Designing a minibinder for a TIGR02646 family protein from Sphingobacteriales

Target sequence: MIFVERTAKPQVLYRNEMSWTAAIVAAKKNFDNNSSENNKRALDKAIKKYGNNEIKQVLIKMFHGKCAFCESYIENVDYGDIEHFKPKSKFPELAVTWSNLLLSCKKCNGAGQKGDNWPEPSEGGPLINPCEENPEDFFEFEFDEKTLMSIVIPINERGNASEKIYGLNKHTLLIDRKNMFRCW

Starting binder: SELKRRIRKAFRLAVQGKDPKEIIELMEEIKNDPEAPPNNFPLQRIYQLASEFMSEKERKRLKKILNEIQ

Co-folded model of the target and the binder:
Amino acid sequence: MIFVERTAKPQVLYRNEMSWTAAIVAAKKNFDNNSSENNKRALDKAIKKYGNNEIKQVLIKMFHGKCAFCESYIENVDYGDIEHFKPKSKFPELAVTWSNLLLSCKKCNGAGQKGDNWPEPSEGGPLINPCEENPEDFFEFEFDEKTLMSIVIPINERGNASEKIYGLNKHTLLIDRKNMFRCW
Amino acid sequence: SELKRRIRKAFRLAVQGKDPKEIIELMEEIKNDPEAPPNNFPLQRIYQLASEFMSEKERKRLKKILNEIQ
């Protein structure tokens, strides 16, 4: 995980972010008042606006086609690779907010990894956003030249929670980092 | 430093899911080092990772060692 400078929002969000957010908030209010299947579908439809192709293309450029968390190259970016830093299940009002959108591979955002985990400060929250904070303030990087393995070592409470929740040392990532040895 | 080397080795073994006996030995050596680490968050994470493959007896021993370091 390395620092990534956030670029200007896509034109589609410049035009629509406020109106799309208002629609999501209204649909959330309706669903909270009446948890019907129709109100759930309306909320999900409003949220899905984040799956816009222009948003995806700007994220690909901003992250150079790499995952925000593990830095692995994402060969064929799809809408499932658009990550909500603050999860849309808990923060639906941020579902189309530009500063809340990242590019993430399916290994990092898949079931059993980040998901909708949002730790409280007492649990080591908030999670680290590589567009807002320097990951070097939270992690040390160790490379073992003998085994060709790289390990992310947390150095404070926030680094500890993010290492765990993002799965920065999961077995699949350790293998991928070993194969990318020349890039480290 | 030797203390930092032991912490990094224990962390690596815990990530790899290897050698619960050696992890416990490294943590005992860290506990007995008069220079307590200023940040112990790798140690907390070592316990969490190792708990996934250690026996209940080993987990209890490791937790006791961690508490004595803090």

No experiment stands behind the structures or binding outcomes here; all are computed predictions.

1. Problem: Binder Arg12, on helix 1, forms salt bridges with the target's Glu142 and Asp144 and packs against its Ile151. Binder Gln48, on helix 3, grazes the target's Asn160 and Lys164. In which direction do R12H and Q48L shift affinity? Solution: Downward; predicted affinity drops, and no reliable pose emerges. Histidine is shorter and mostly uncharged, so it may serve the acidic patch poorly, though Q48L could also contribute. The starting binder remains the current lead.

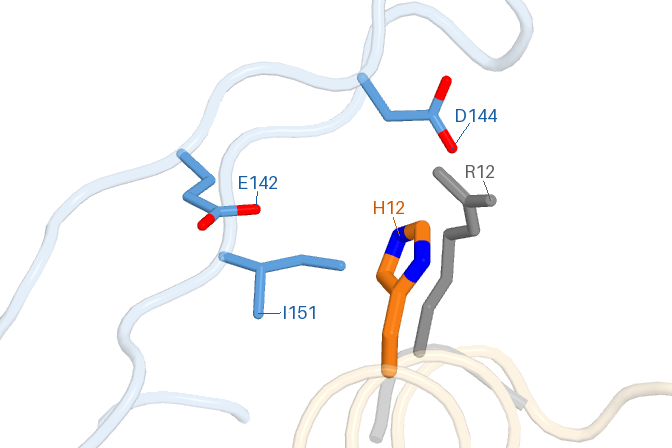
R12H beside the target's Glu142, Asp144 and Ile151, with the old side chain gray, the new one orange and target residues blue. Here and below, any dashes link polar atoms that lie close in one sampled model; only those that persist from model to model count as bonds in the text.

2. Problem: On binder helix 3, Phe41 lies against the target's Ile155, Asn156, Glu157 and Asn160, while Arg45 touches its Pro154 and Lys164 and pairs with its Glu163. Should F41N and R45S be avoided? Solution: As a pair, yes; predicted binding falls sharply, with no dependable placement. These small polar residues probably sacrifice both aromatic packing and charge pairing.

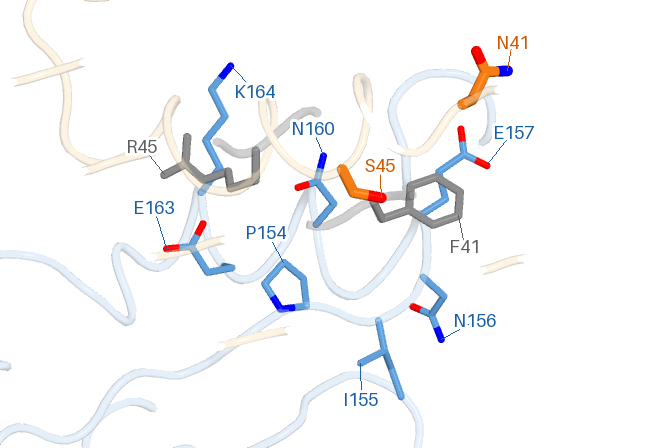
F41N and R45S, overlaid on the earlier pose, near target residues Pro154 to Glu157, Asn160, Glu163 and Lys164.

3. Problem: Binder Phe11, on helix 1, rests on the target's Ile151, Ile153 and Pro154, and binder Arg45 pairs with target Glu163. Are F11M and R45D likely to strengthen binding? Solution: No, they probably weaken it greatly. The complex cannot be modelled with confidence. Aspartate could repel Glu163, and flexible methionine may cover the hydrophobic strand less well than a ring.

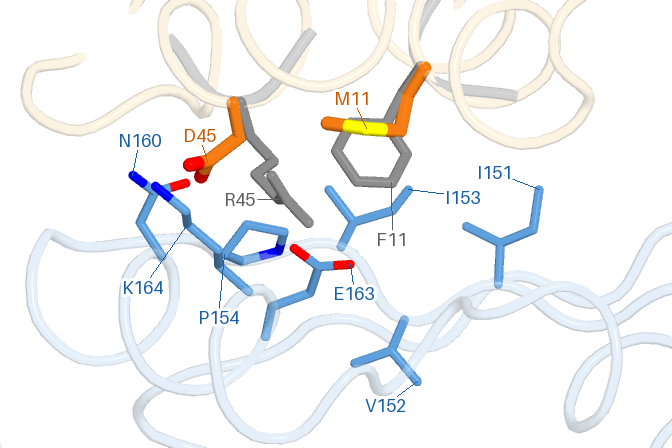
F11M and R45D, overlaid on the earlier pose, near the target's Ile151, Ile153, Pro154 and Glu163.

4. Problem: Binder Lys4, on helix 1, pairs with target Glu140, and binder Phe41 covers the target loop around Ile155. With K4Q and F41R, is binding tightened or loosened? Solution: Seemingly neither, by prediction, so the current lead stays. The pose shifts: Gln4 has no steady partner, and binder Arg12 loses target Asp144. Arg41 pairs with the target's Glu157, touches its Glu123 and hydrogen-bonds to its Ser122 backbone. Gains and losses may cancel.

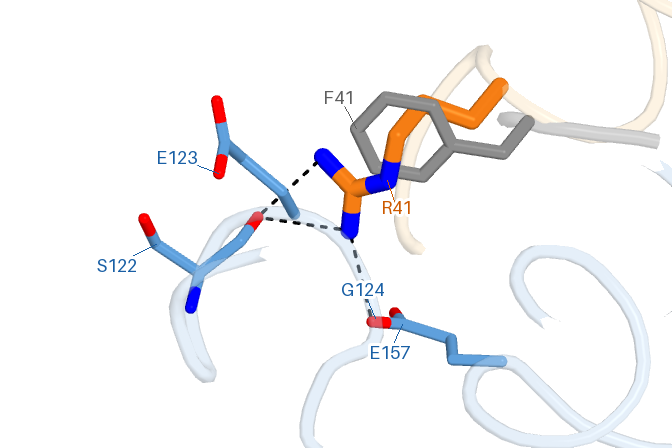
F41R near the target's Ser122, Glu123 and Glu157, with the old binder overlaid on the new pose.

5. Problem: Binder Gln16, on helix 1, touches target Met149, and binder Phe41 spans the target's Ile155 to Glu157 and Asn160. Before Q16M and F41W go on an order sheet, do they hurt binding? Solution: No, they are predicted to help, and this design becomes the current lead. Met16 reaches the target's Ile151 as well as Met149, while Trp41 adds target Pro154 to the old ring's contacts. Broader nonpolar packing plausibly explains the gain, though either change could be responsible.

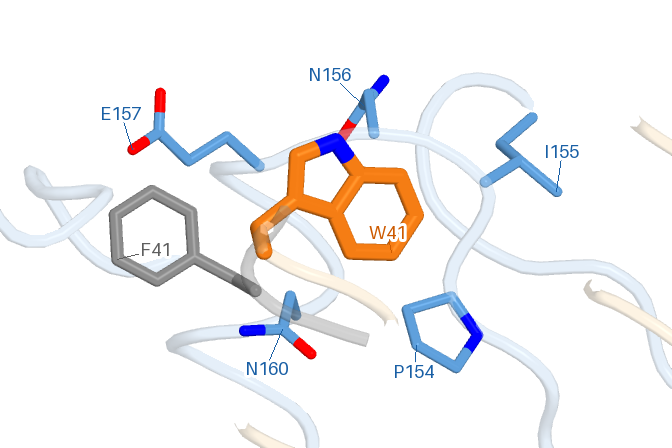
F41W against target residues Pro154 to Glu157 and Asn160, with the old binder overlaid on the new pose.

6. Problem: Binder Lys18, in a loop, brushes target Thr147. Binder Arg45 now touches the target's Asn160 and Lys164 and still pairs with Glu163. Which way do K18E and R45M move affinity? Solution: Steeply downward in the prediction, leaving no trustworthy pose. Methionine is long but uncharged. Since Lys18 makes so little contact, losing the Glu163 salt bridge is the likelier cause.

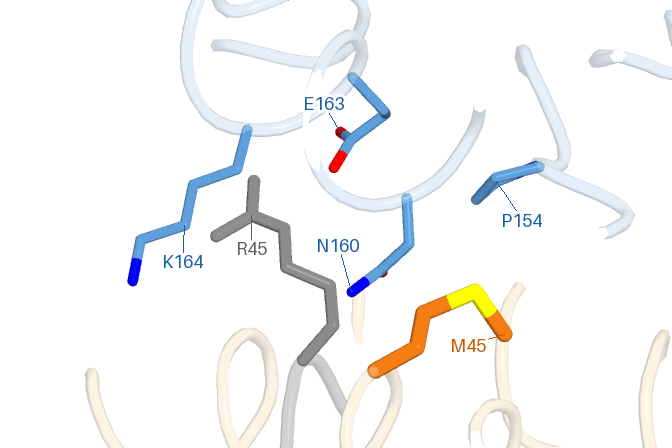
R45M near the target's Pro154, Asn160, Glu163 and Lys164.

7. Problem: On binder helix 3, Pro42 has no steady target contact in the current lead, and Gln48 only skims target Lys164. Should P42I and Q48E be avoided? Solution: No, they boost predicted binding, and both are carried forward. Ile42 packs against target Pro154, and Glu48 forms a salt bridge with Lys164. Binder Phe11 and Arg12 regain target Ile151, although binder Lys4 loses target Glu140. The added packing, the new charge pair or both may account for the improvement.

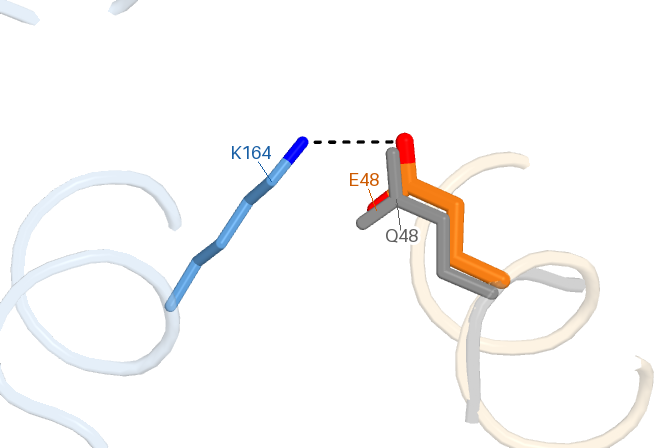
Q48E beside the target's Lys164.

8. Problem: Binder Trp41 covers the target's Pro154 to Glu157 and Asn160, with a backbone hydrogen bond to the latter. Binder Arg45 pairs with target Glu163. Are W41K and R45N likely to strengthen binding? Solution: No, they probably weaken it severely. Lys41 makes backbone hydrogen bonds with Glu157 and Asn160 but packs only against Glu157. Asn45 hydrogen-bonds to Asn160 and Glu163. These bonds apparently cannot replace a broad ring and a salt bridge.

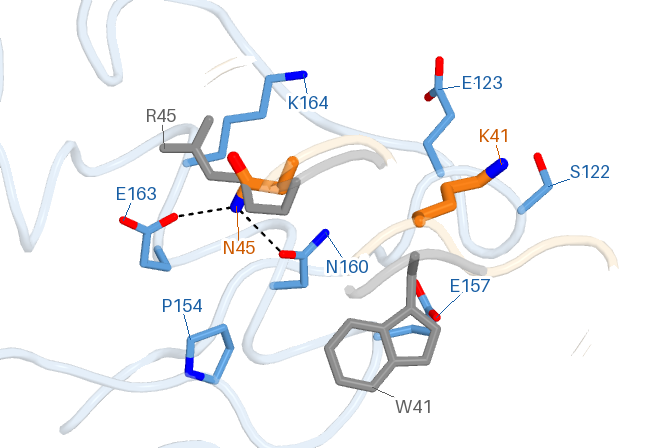
W41K and R45N near the target's Pro154, Glu157, Asn160 and Glu163.

9. Problem: Binder Glu22, on helix 2, and Pro37, on helix 3, have no lasting contact with the target. Do E22K and P37K tighten or loosen binding? Solution: They tighten it, by the look of the prediction, giving a new current lead. Neither lysine engages the target, and binder Trp41 loses its backbone hydrogen bond to target Asn160. The contacts do not explain this gain.

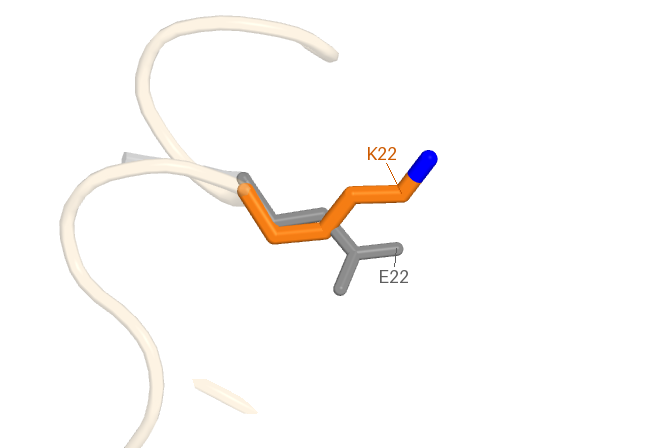
E22K, with no target residue close enough to draw.

10. Problem: Binder Arg5 and Lys9, on helix 1, and Pro38, on helix 3, also lack steady target partners. Would ordering R5E, K9E and P38K mean accepting weaker binding? Solution: No, predicted binding improves, and all three join the current lead. The new residues stay clear of the target too. Binder Trp41 recovers its hydrogen bond to Asn160, and binder Phe11 trades target Ile151 for Glu163. Any benefit is presumably indirect, perhaps through charge balance along the helices.

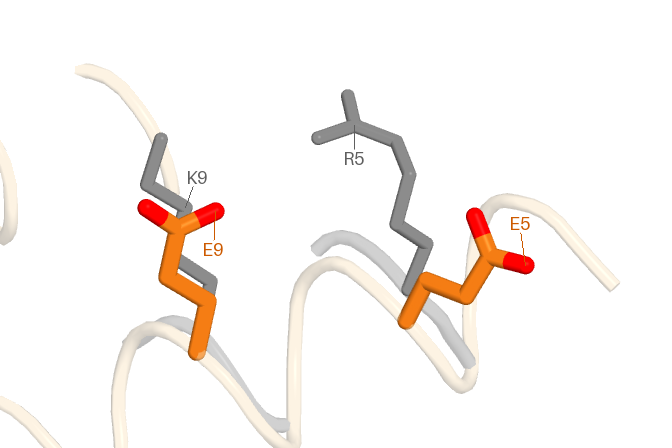
R5E and K9E, with no target residue near enough to show.

11. Problem: Binder Lys4 again pairs with target Glu140, binder Val15 on helix 1 packs against the target's Ile151 and Asn169, and binder Arg45 pairs with target Glu163. In which direction do K4W, V15A and R45A shift affinity? Solution: Far downward, as computed, with no convincing pose. An earlier design tolerates losing Lys4, so suspicion falls more on the alanines, which give up packing and the Glu163 charge pair. Tryptophan's bulk may also matter.

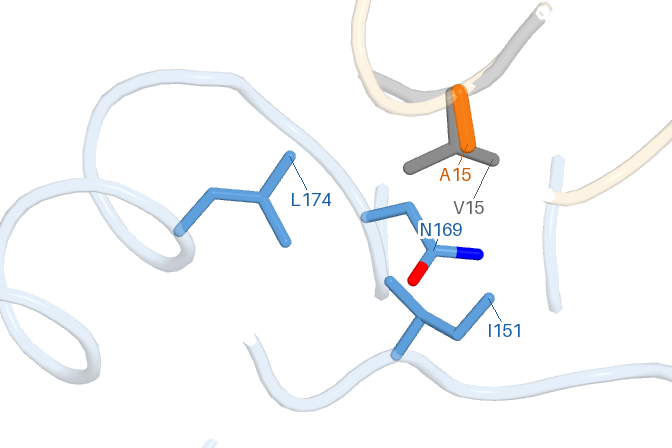
V15A, overlaid on the earlier pose, near the target's Ile151, Asn169 and Leu174.

12. Problem: Binder Phe11 packs against the target's Ile153, Pro154 and Glu163, and binder Glu48 pairs with target Lys164. Should F11Y and E48W be avoided? Solution: Together, yes; predicted binding drops heavily. Tyr11 keeps Ile153 and Pro154 and hydrogen-bonds to Glu163, while Trp48 finds no steady partner. The lost salt bridge is a plausible cause, but burying tyrosine's hydroxyl could carry a cost too.

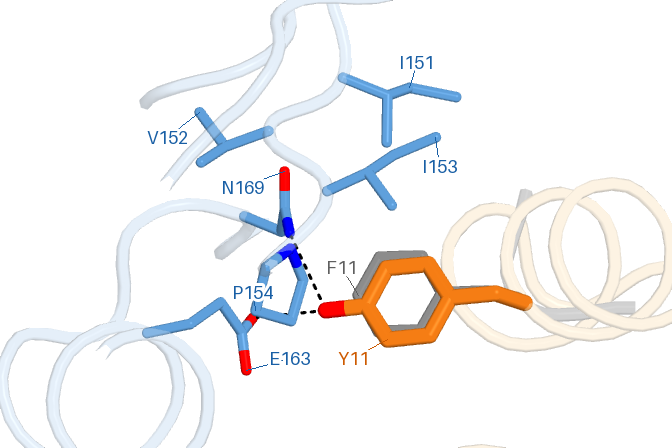
F11Y among the target's Ile151, Ile153, Pro154 and Glu163.

13. Problem: Binder Lys21, on helix 2, and Lys60, on helix 4, make no regular target contact. Are K21E and K60E likely to strengthen binding? Solution: No, they are probably neutral, and neither is kept. The glutamates also stay off the target, which may be why reversing these charges matters so little.

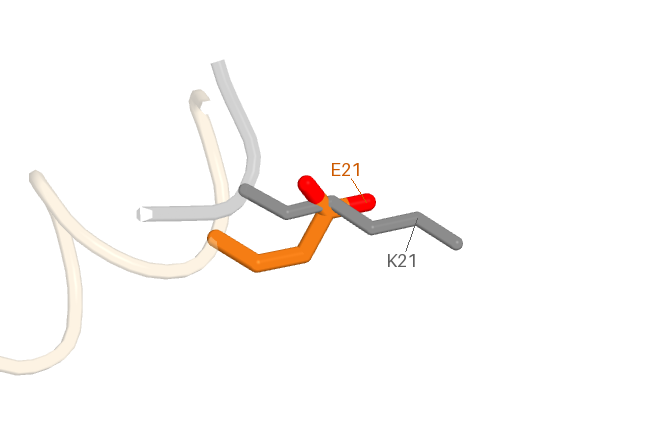
K21E, with no target residue within drawing range.

14. Problem: Binder Lys37 has no steady target partner, while binder Trp41 covers the target's Pro154 to Glu157 and Asn160. With K37P and W41Y, is binding tightened or loosened? Solution: Greatly loosened, according to the prediction. Pro37 remains off the target. Tyr41 touches the same residues, exchanging the Asn160 hydrogen bond for bonds to the Ile155 and Asn156 backbone, and binder Phe11 loses target Glu163. The contacts hardly explain so large a drop; the smaller ring or a proline disturbing helix 3 could contribute.

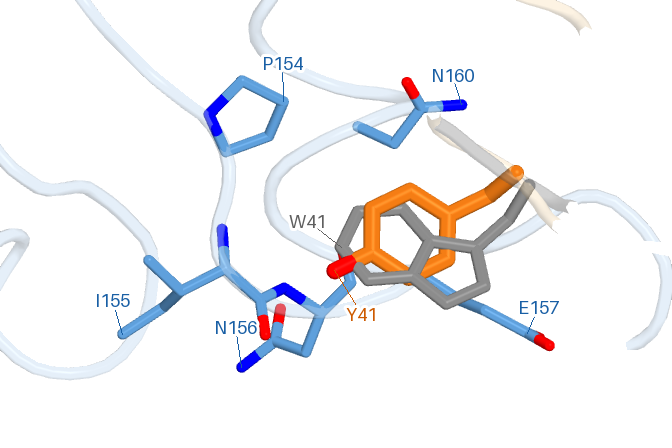
W41Y against target residues Pro154 to Glu157 and Asn160.

15. Problem: Neither binder Lys21 nor Leu49, on helix 3, steadily touches the target. Before anyone orders K21E with L49I, do they hurt binding? Solution: No, the predicted effect is essentially neutral, and the current lead stands. Glu21 stays clear, and Ile49 merely grazes target Glu163, probably too lightly to matter.

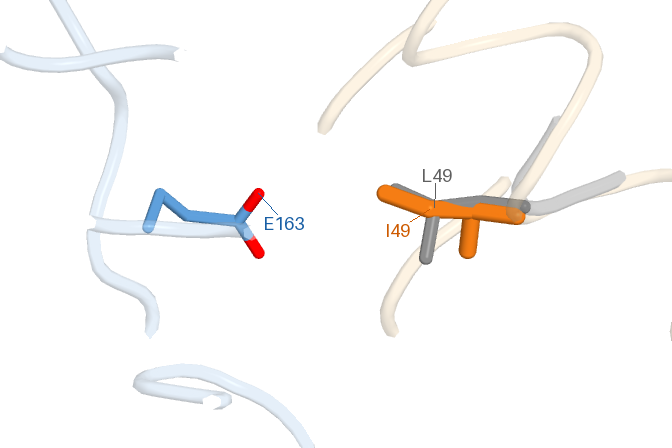
L49I near the target's Glu163.

16. Problem: Binder Arg45 pairs with target Glu163 and leans on target Lys164, which in turn pairs with binder Glu48. Which way do R45Y and E48P push affinity? Solution: Sharply downward in the prediction, and no credible pose remains. Neither replacement can form a salt bridge, and proline may distort helix 3.

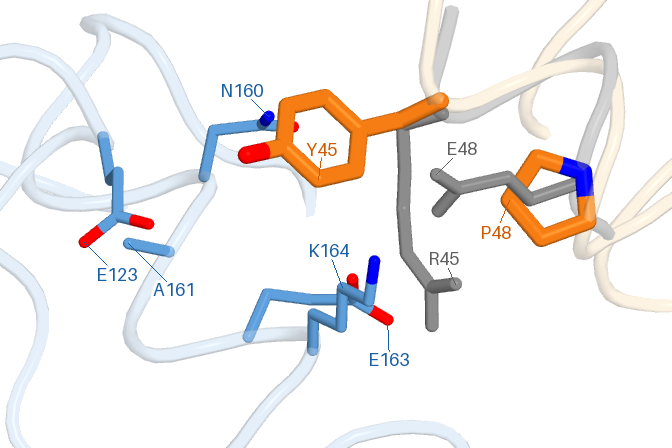
R45Y and E48P, overlaid on the earlier pose, near the target's Asn160, Glu163 and Lys164.

The best overall is design 10, carrying R5E, K9E, Q16M, E22K, P37K, P38K, F41W, P42I and Q48E. It has a confidently modelled interface and is predicted to bind far better than the start.

Final binder: SELKERIREAFRLAVMGKDPKKIIELMEEIKNDPEAKKNNWILQRIYELASEFMSEKERKRLKKILNEIQ

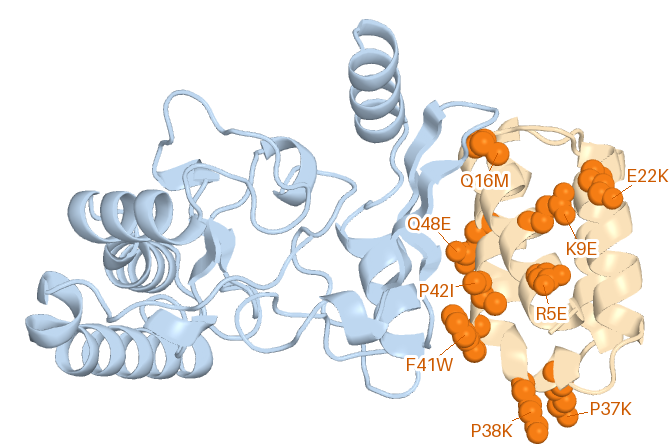
The final complex, with the target pale blue, the binder pale orange and side chains that differ from the start as orange spheres.

On binder helix 1, the predictions favor positive side chains facing the target's acidic strand: Lys4 at Glu140, Arg8 at Glu140 and Glu142, and Arg12 at Glu142, with Lys4 apparently negotiable. Beside them, they favor nonpolar packing, with Phe11 on the target's Ile153 and Pro154, Val15 on its Ile151 and Met16 on its Met149.

On binder helix 3, they favor a broad ring, Trp41, over the target's Pro154 to Asn160 stretch, and complementary charges, Arg45 and Glu48, opposite its Glu163 and Lys164. Every design replacing Arg45 fares far worse in the predictions, though each carries other changes too. The predictions argue against removing these charges, shrinking the nonpolar side chains or putting proline into helix 3, and they suggest that extra hydrogen bonds are poor compensation for such losses.